# Shaping a minibinder against leucine-rich repeat-containing protein 72

The starting design is a 71-residue, three-helix minibinder that lays its third helix across the strands and neighbouring loops of its target, leucine-rich repeat-containing protein 72 from teleost fish. Every structure and binding outcome described here comes from computational prediction, not measurement.

Target sequence: MDHHTSGQHSQPSFQWLSFAHQGLTEIPNEAILTQTDTLEVLDLSYNLPYWNPALLGQLEKLSTLILDCNNYTSHIKFPYMPSVTTVCINKNKINNLPVFVEEIRRKFPNIKILSMMNNEAAPSYFNGGSLTQYKDYRQYVISQIPGLEILDDTEVLEKERAQARKTYRLQHSSHSSRKRRGDTSKKDTHTHT

Starting binder sequence: MSLEELLRAFQEHLSRNEIEDAVRAAREFEERLRAKAEEILERGEGVSEDDEDLYFLYRRFKAYKAALERR

Near the beginning of helix 3, binder Glu52 and Asp53 form salt bridges with target Lys91, while binder Tyr55 and Phe56 rest against target Met117 and Phe126. Midway along, binder Arg59 and Lys62 pair with target Asp153, and binder Arg60 with target Asp43. Toward the far end, binder Tyr64 and Leu68 cover a nonpolar patch around target Phe14 and Trp16, and binder Arg71 pairs with target Glu40.

Each variant is compared with its parent, the best design up to that point.

## The supporting helices and the loop before helix 3

Would the L7A+V47P variant bind the target better or worse than its parent?

Result: Worse, the prediction says. Binder Leu7 has no lasting target contact, while Val47 leans on target Phe126. The variant cannot be placed reliably, so its new contacts are unknown. Shortening Leu7 might loosen the binder's own fold, but the two mutations are not separated here. The starting design stays the parent.

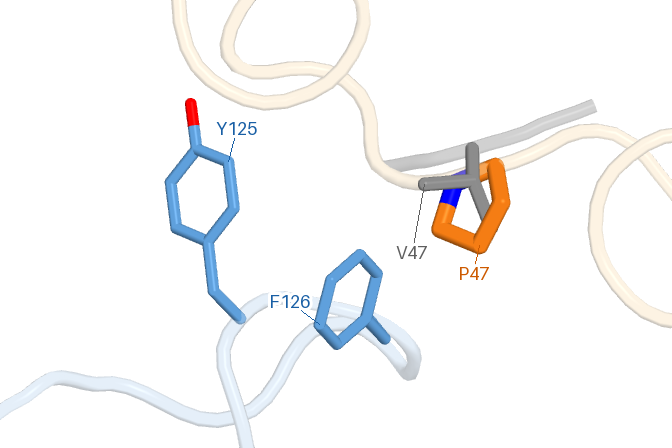
V47P beside target Tyr125 and Phe126, with the old side chain in gray, the new one in orange and target residues in blue. Dashes in these pictures mark polar contacts in a single prediction; some don't hold up in repeat predictions, and the text doesn't count them.

If V23A+V47P+A66E went into the binder, would the complex be more or less stable?

Result: More stable, as modelled. Binder position 23 stays off the interface, Pro47 gives up valine's contact with target Phe126, and binder Glu66 grazes target Ile113, where alanine had no regular contact. These changes hardly explain the gain, though they show that Pro47 can be tolerated. All three mutations carry forward.

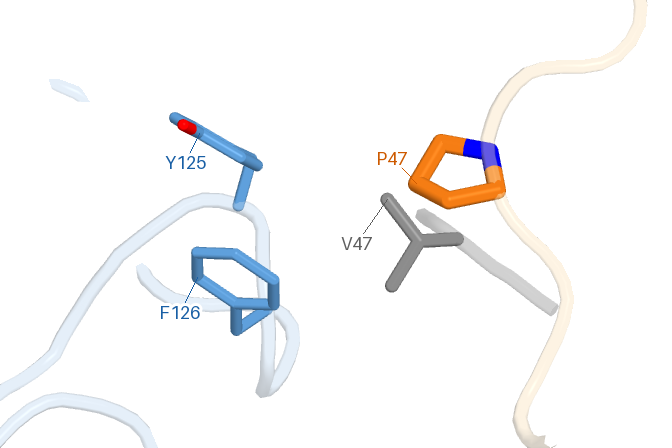
V47P with target Tyr125 and Phe126.

## The aromatic patch and the face of helix 3

Suppose L14V were swapped in. Would that be an upgrade for binding?

Result: No, a predicted downgrade. On helix 1, binder Leu14 rests against target Phe14, whereas valine meets target Trp16 instead. The shorter side chain may fit this aromatic patch less well in the present setting. The parent keeps leucine.

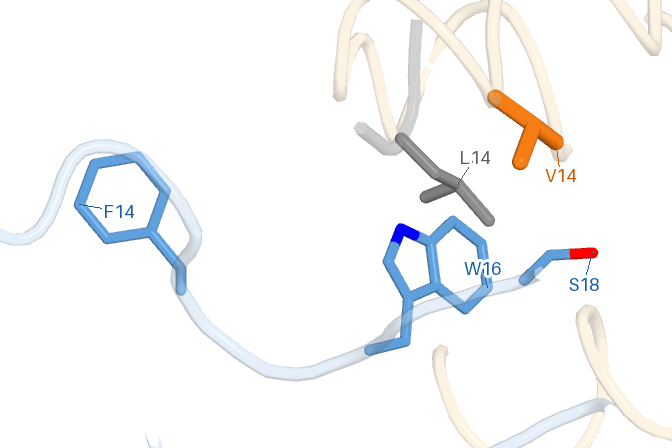
L14V with target Phe14, Trp16 and Ser18.

Is the N17V+R60V+R71Y variant a weaker or stronger partner for the target?

Result: Much weaker, it appears from the computation. In the parent, Asn17 lies off the interface, Arg60 bonds to target Asp43 and Ser45, and Arg71 holds target Glu40 and the backbone of target Pro12 and Ser13. No dependable arrangement emerges for the variant. Neither valine nor tyrosine can replace an arginine's salt bridge, a plausible reason for the decline. The variant is dropped.

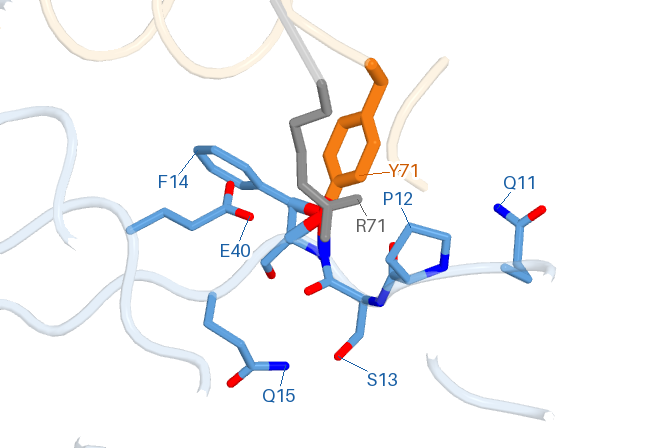
R71Y with target Pro12, Ser13, Phe14 and Glu40.

Compared with the parent, does D51A+F56L have improved binding?

Result: Yes, predicted binding improves. Binder Asp51 has no settled contact, but Ala51 nestles against target Phe126. Binder Leu56 keeps phenylalanine's contacts with target Asn90 and Lys91, and trades target Asn118 and Phe126 for Cys69. A methyl group probably suits the Phe126 ring better than a carboxylate does, although either mutation could supply the gain. Both enter the parent.

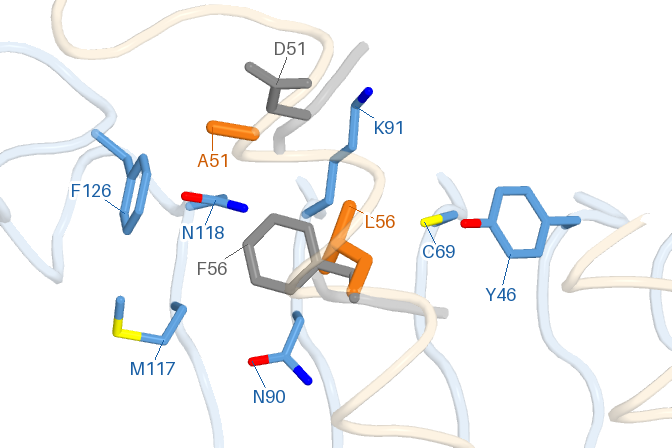
D51A+F56L with target Cys69, Asn90, Lys91, Asn118 and Phe126.

In what direction, if any, would Q11Y+E52S move binding?

Result: Sharply downward, by prediction. Binder Tyr11 still lies against target Trp16 but lacks the backbone hydrogen bond that Gln11 makes to it. Binder Ser52 retains glutamate's hydrogen bond to target Asn118 but, being short and neutral, loses the salt bridge to target Lys91. Either loss may matter, and neither mutation is kept.

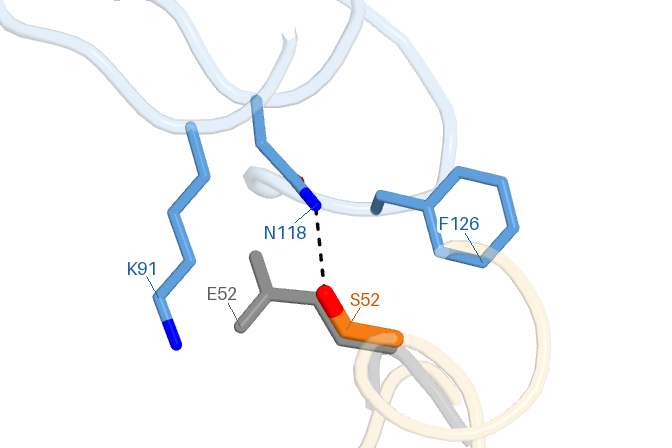
E52S with target Lys91, Asn118 and Phe126.

Would the E66A variant bind better or worse than the parent?

Result: Far worse, as computed. In this parent, Glu66 lies against target Ile113, despite being near the like charge of target Asp153. Alanine loses that contact, and binder Arg59, Leu68 and Arg71 also shed interactions. The longer side chain may help seat the helix, outweighing any repulsion. Glu66 stays.

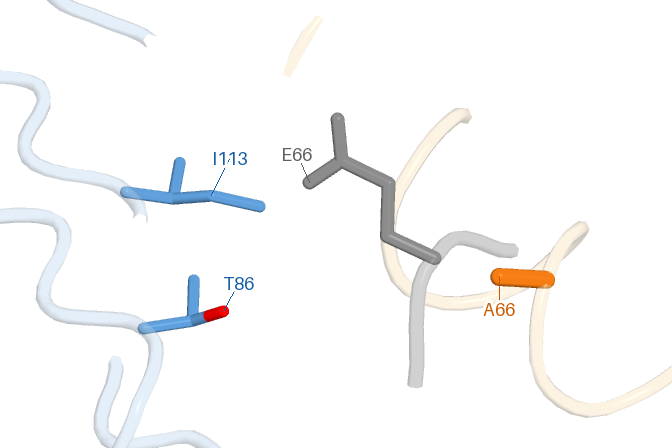
E66A with target Thr86 and Ile113.

With L68V in the binder, would the complex be more or less stable?

Result: More stable, in the model. Valine contacts target Phe14 just as leucine does. Elsewhere, binder Arg8 reaches target Trp16 and binder Arg70 reaches target Ile113, while binder Arg71 loses its hydrogen bond to the backbone of target Ser13. A smaller nonpolar side chain perhaps lets this end settle closer. Val68 carries forward.

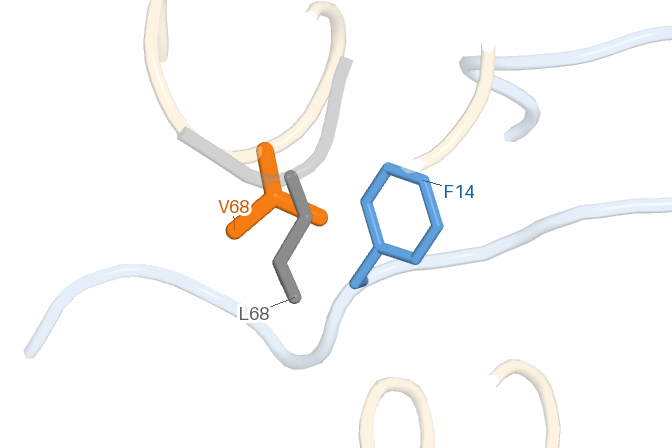
L68V with target Phe14.

## Helix 1 and the two ends of the interface

Would swapping in L14V+L56V be an upgrade for binding?

Result: No, a large downgrade is predicted. Binder Val14 touches target Trp16 as well as Phe14. Binder Val56 keeps target Cys69 and Lys91 but exchanges Asn90 for Tyr46 and Asp68, and the salt bridge to target Lys91 passes from binder Glu52 to Asp53. That rearrangement, or valine's lower preference for helices, may contribute, but L14V has already been unfavourable alone. The parent stands.

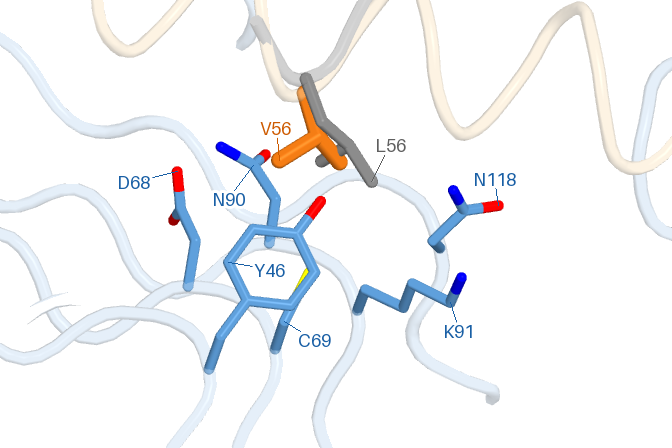
L56V with target Tyr46, Asp68, Cys69, Asn90 and Lys91.

Does E12R+Y58H+R71N make a weaker or stronger partner?

Result: A much weaker one, the prediction suggests. Binder position 12 only brushes target Trp16 either way, and His58 loses tyrosine's faint contact with target Asp153. Binder Asn71 offers a hydrogen bond to target Glu40 in place of arginine's salt bridge, and no longer reaches target Gln11, Pro12 or Phe14. Losing that long, charged side chain is a likely cause, though it is not isolated. None of these mutations is retained.

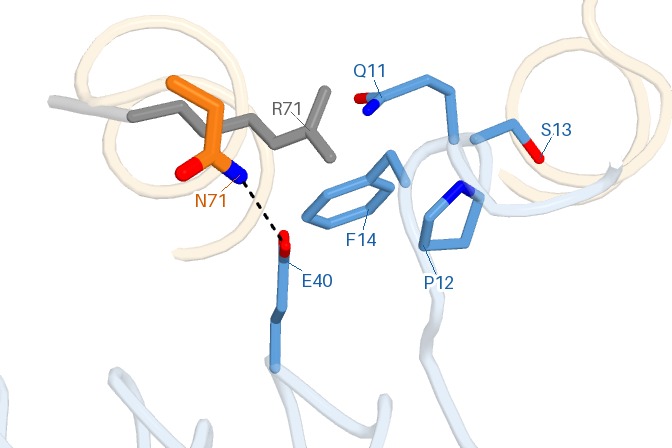
R71N with target Gln11, Pro12, Phe14 and Glu40.

Does the Q11Y+S15I+R71T variant improve on the parent's binding?

Result: No, computed binding declines steeply. Binder Tyr11 gains a hydrogen bond to the backbone of target Ser18 but loses the one to Trp16, and binder Ile15, like serine, only skims the target. Binder Thr71 keeps target Phe14 without pairing with Glu40, and binder Glu52 lets go of target Lys91. Extra packing around target Trp16 seemingly cannot offset the missing salt bridges. The parent is unchanged.

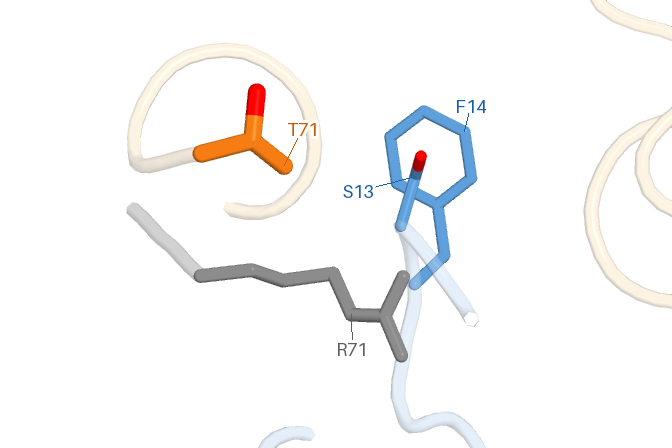
R71T with target Ser13 and Phe14, the old binder superimposed on the new pose.

Which way, if any, would L14V+G46P+E69K move binding?

Result: A long way downward, as modelled. Binder position 14 shifts from target Phe14 to Trp16, and binder Gln11 loses its hydrogen bond to that tryptophan. Binder position 46 still only grazes target Tyr125, and position 69 stays off the interface. The disturbed aromatic patch may be responsible, though a stiffer loop or the reversed charge could also contribute. The variant is set aside.

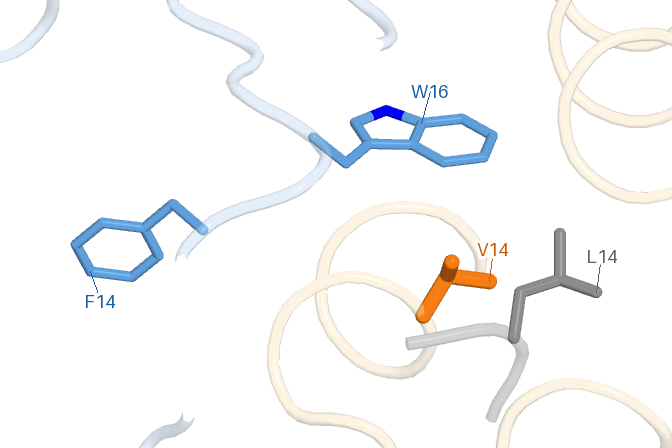
L14V with target Phe14 and Trp16.

Would L14V alone bind better or worse than the current parent?

Result: Far worse, by prediction. Valine adds target Trp16 to leucine's contact with Phe14, but other packing disappears: binder Arg8 leaves target Trp16, binder Tyr64 leaves target Phe14, and binder Glu66 leaves target Ile113. A local gain thus appears to unsettle the wider interface. This mutation could also account for much of the decline in the two combinations that contained it. Leu14 remains.

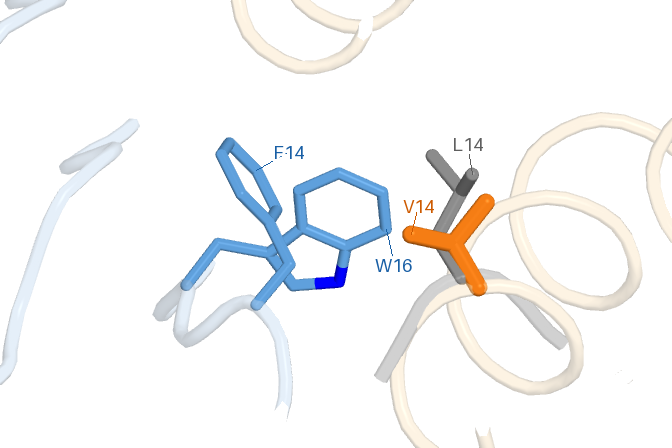
L14V beside target Phe14 and Trp16.

## The middle of helix 3 and its neighbours on helix 1

If Q11E+Y55E went into the binder, would the complex be more or less stable?

Result: Less stable, as computed. Binder Glu11 stays against target Trp16 without the backbone hydrogen bond, and binder Glu55 meets target Phe126 where tyrosine rests on Met117. Both mutations put a charge beside largely nonpolar side chains, which probably costs favourable interactions with water. Neither is adopted.

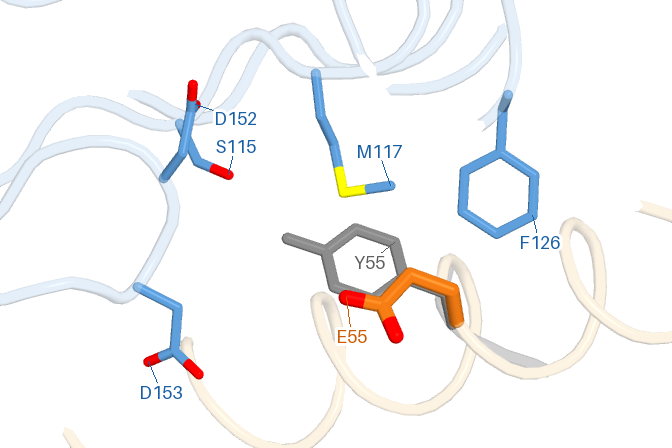
Y55E with target Met117, Phe126, Asp152 and Asp153.

Suppose S15V+E52V+R59L were introduced. Would that be an upgrade?

Result: No, a major predicted downgrade. Binder Val15, like serine, makes only glancing contact. Binder Val52 sits on target Phe126, giving up glutamate's bonds to target Lys91 and Asn118, although binder Asp53 picks up the lysine. Binder Leu59 lies against target Met117 and Asp153 without arginine's salt bridge. Removing both charged side chains may be too costly, but their shares cannot be separated. The parent is retained.

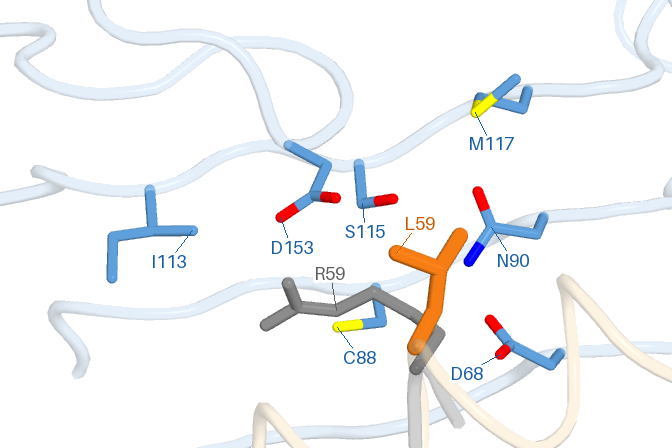
R59L with target Cys88, Ser115, Met117 and Asp153.

Is the Y64T variant a weaker or stronger partner for the target?

Result: Weaker, it appears from the model. Binder Tyr64 spans target Phe14, Trp16 and Val41, whereas threonine reaches only Phe14. The large ring probably covers nonpolar surface that a small polar side chain leaves bare. Tyr64 stays.

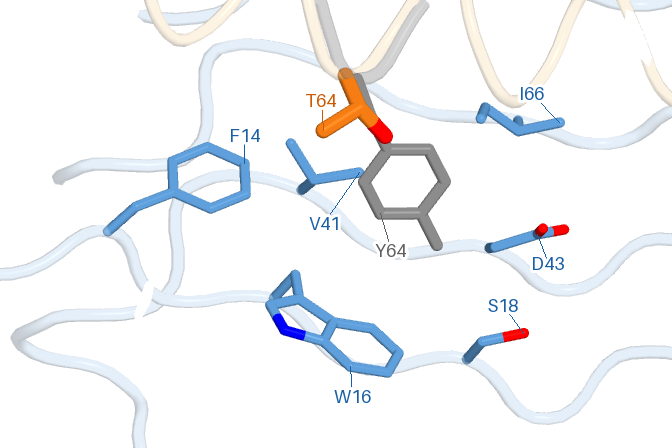
Y64T with target Phe14, Trp16 and Val41.

Compared with the parent, does L14V+S15V+R59L have improved binding?

Result: Yes, binding is predicted to improve. Binder Val14 contacts target Trp16 as well as Phe14, and binder Val15 rests on Trp16, which serine only brushes. Binder Leu59 exchanges arginine's salt bridge and its contacts with target Cys88 and Ser115 for packing against target Met117 and Asp153. Binder Glu4 also reaches target His21, and binder Tyr64 hydrogen-bonds to target Ser18. Each mutation has appeared in a losing variant, so the gain seems to depend on context, perhaps because the adjacent valines cover the aromatic patch together while Glu52 remains in place. All three are kept.

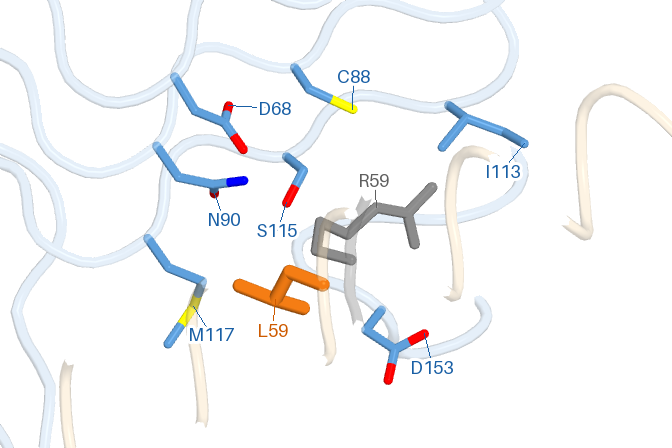
R59L beside target Cys88, Ser115, Met117 and Asp153.

## The whole interface

The best design is this last variant, predicted to bind far better than the start. It carries L14V+S15V+V23A+V47P+D51A+F56L+R59L+A66E+L68V.

Final binder sequence: MSLEELLRAFQEHVVRNEIEDAARAAREFEERLRAKAEEILERGEGPSEDAEDLYLLYLRFKAYKEAVERR

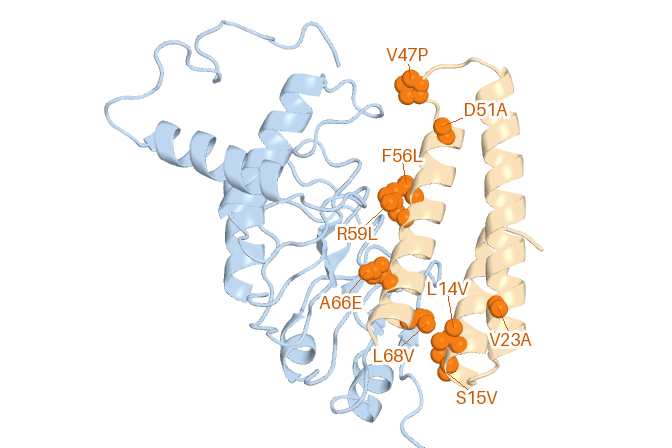
The final complex, with the target in pale blue, the binder in pale orange and side chains that differ from the start as orange spheres.

The predictions favour a binder that covers two nonpolar patches. Over target Phe14 and Trp16, they prefer a large aromatic at binder position 64, a compact valine at 68, and valines at 14 and 15 when introduced together with Leu59, while binder Gln11 adds a hydrogen bond. Around target Met117 and Phe126, they favour a small Ala51, an aromatic Tyr55 and an aliphatic Leu59, with Leu56 alongside on target Lys91.

Around these patches, the favoured design uses long, charged side chains. Binder Glu52, Arg60, Lys62, Arg70 and Arg71 pair with target Lys91, Asp43, Asp153, Glu149 and Glu40, respectively, and binder Glu66 reaches target Ile113.

Single mutations argue against shrinking binder Tyr64 or Glu66, and against L14V on its own. Combined mutations suggest, less directly, that it is best to avoid replacing binder Gln11, putting an acid at position 55, or removing the charge at 52, 60 or 71.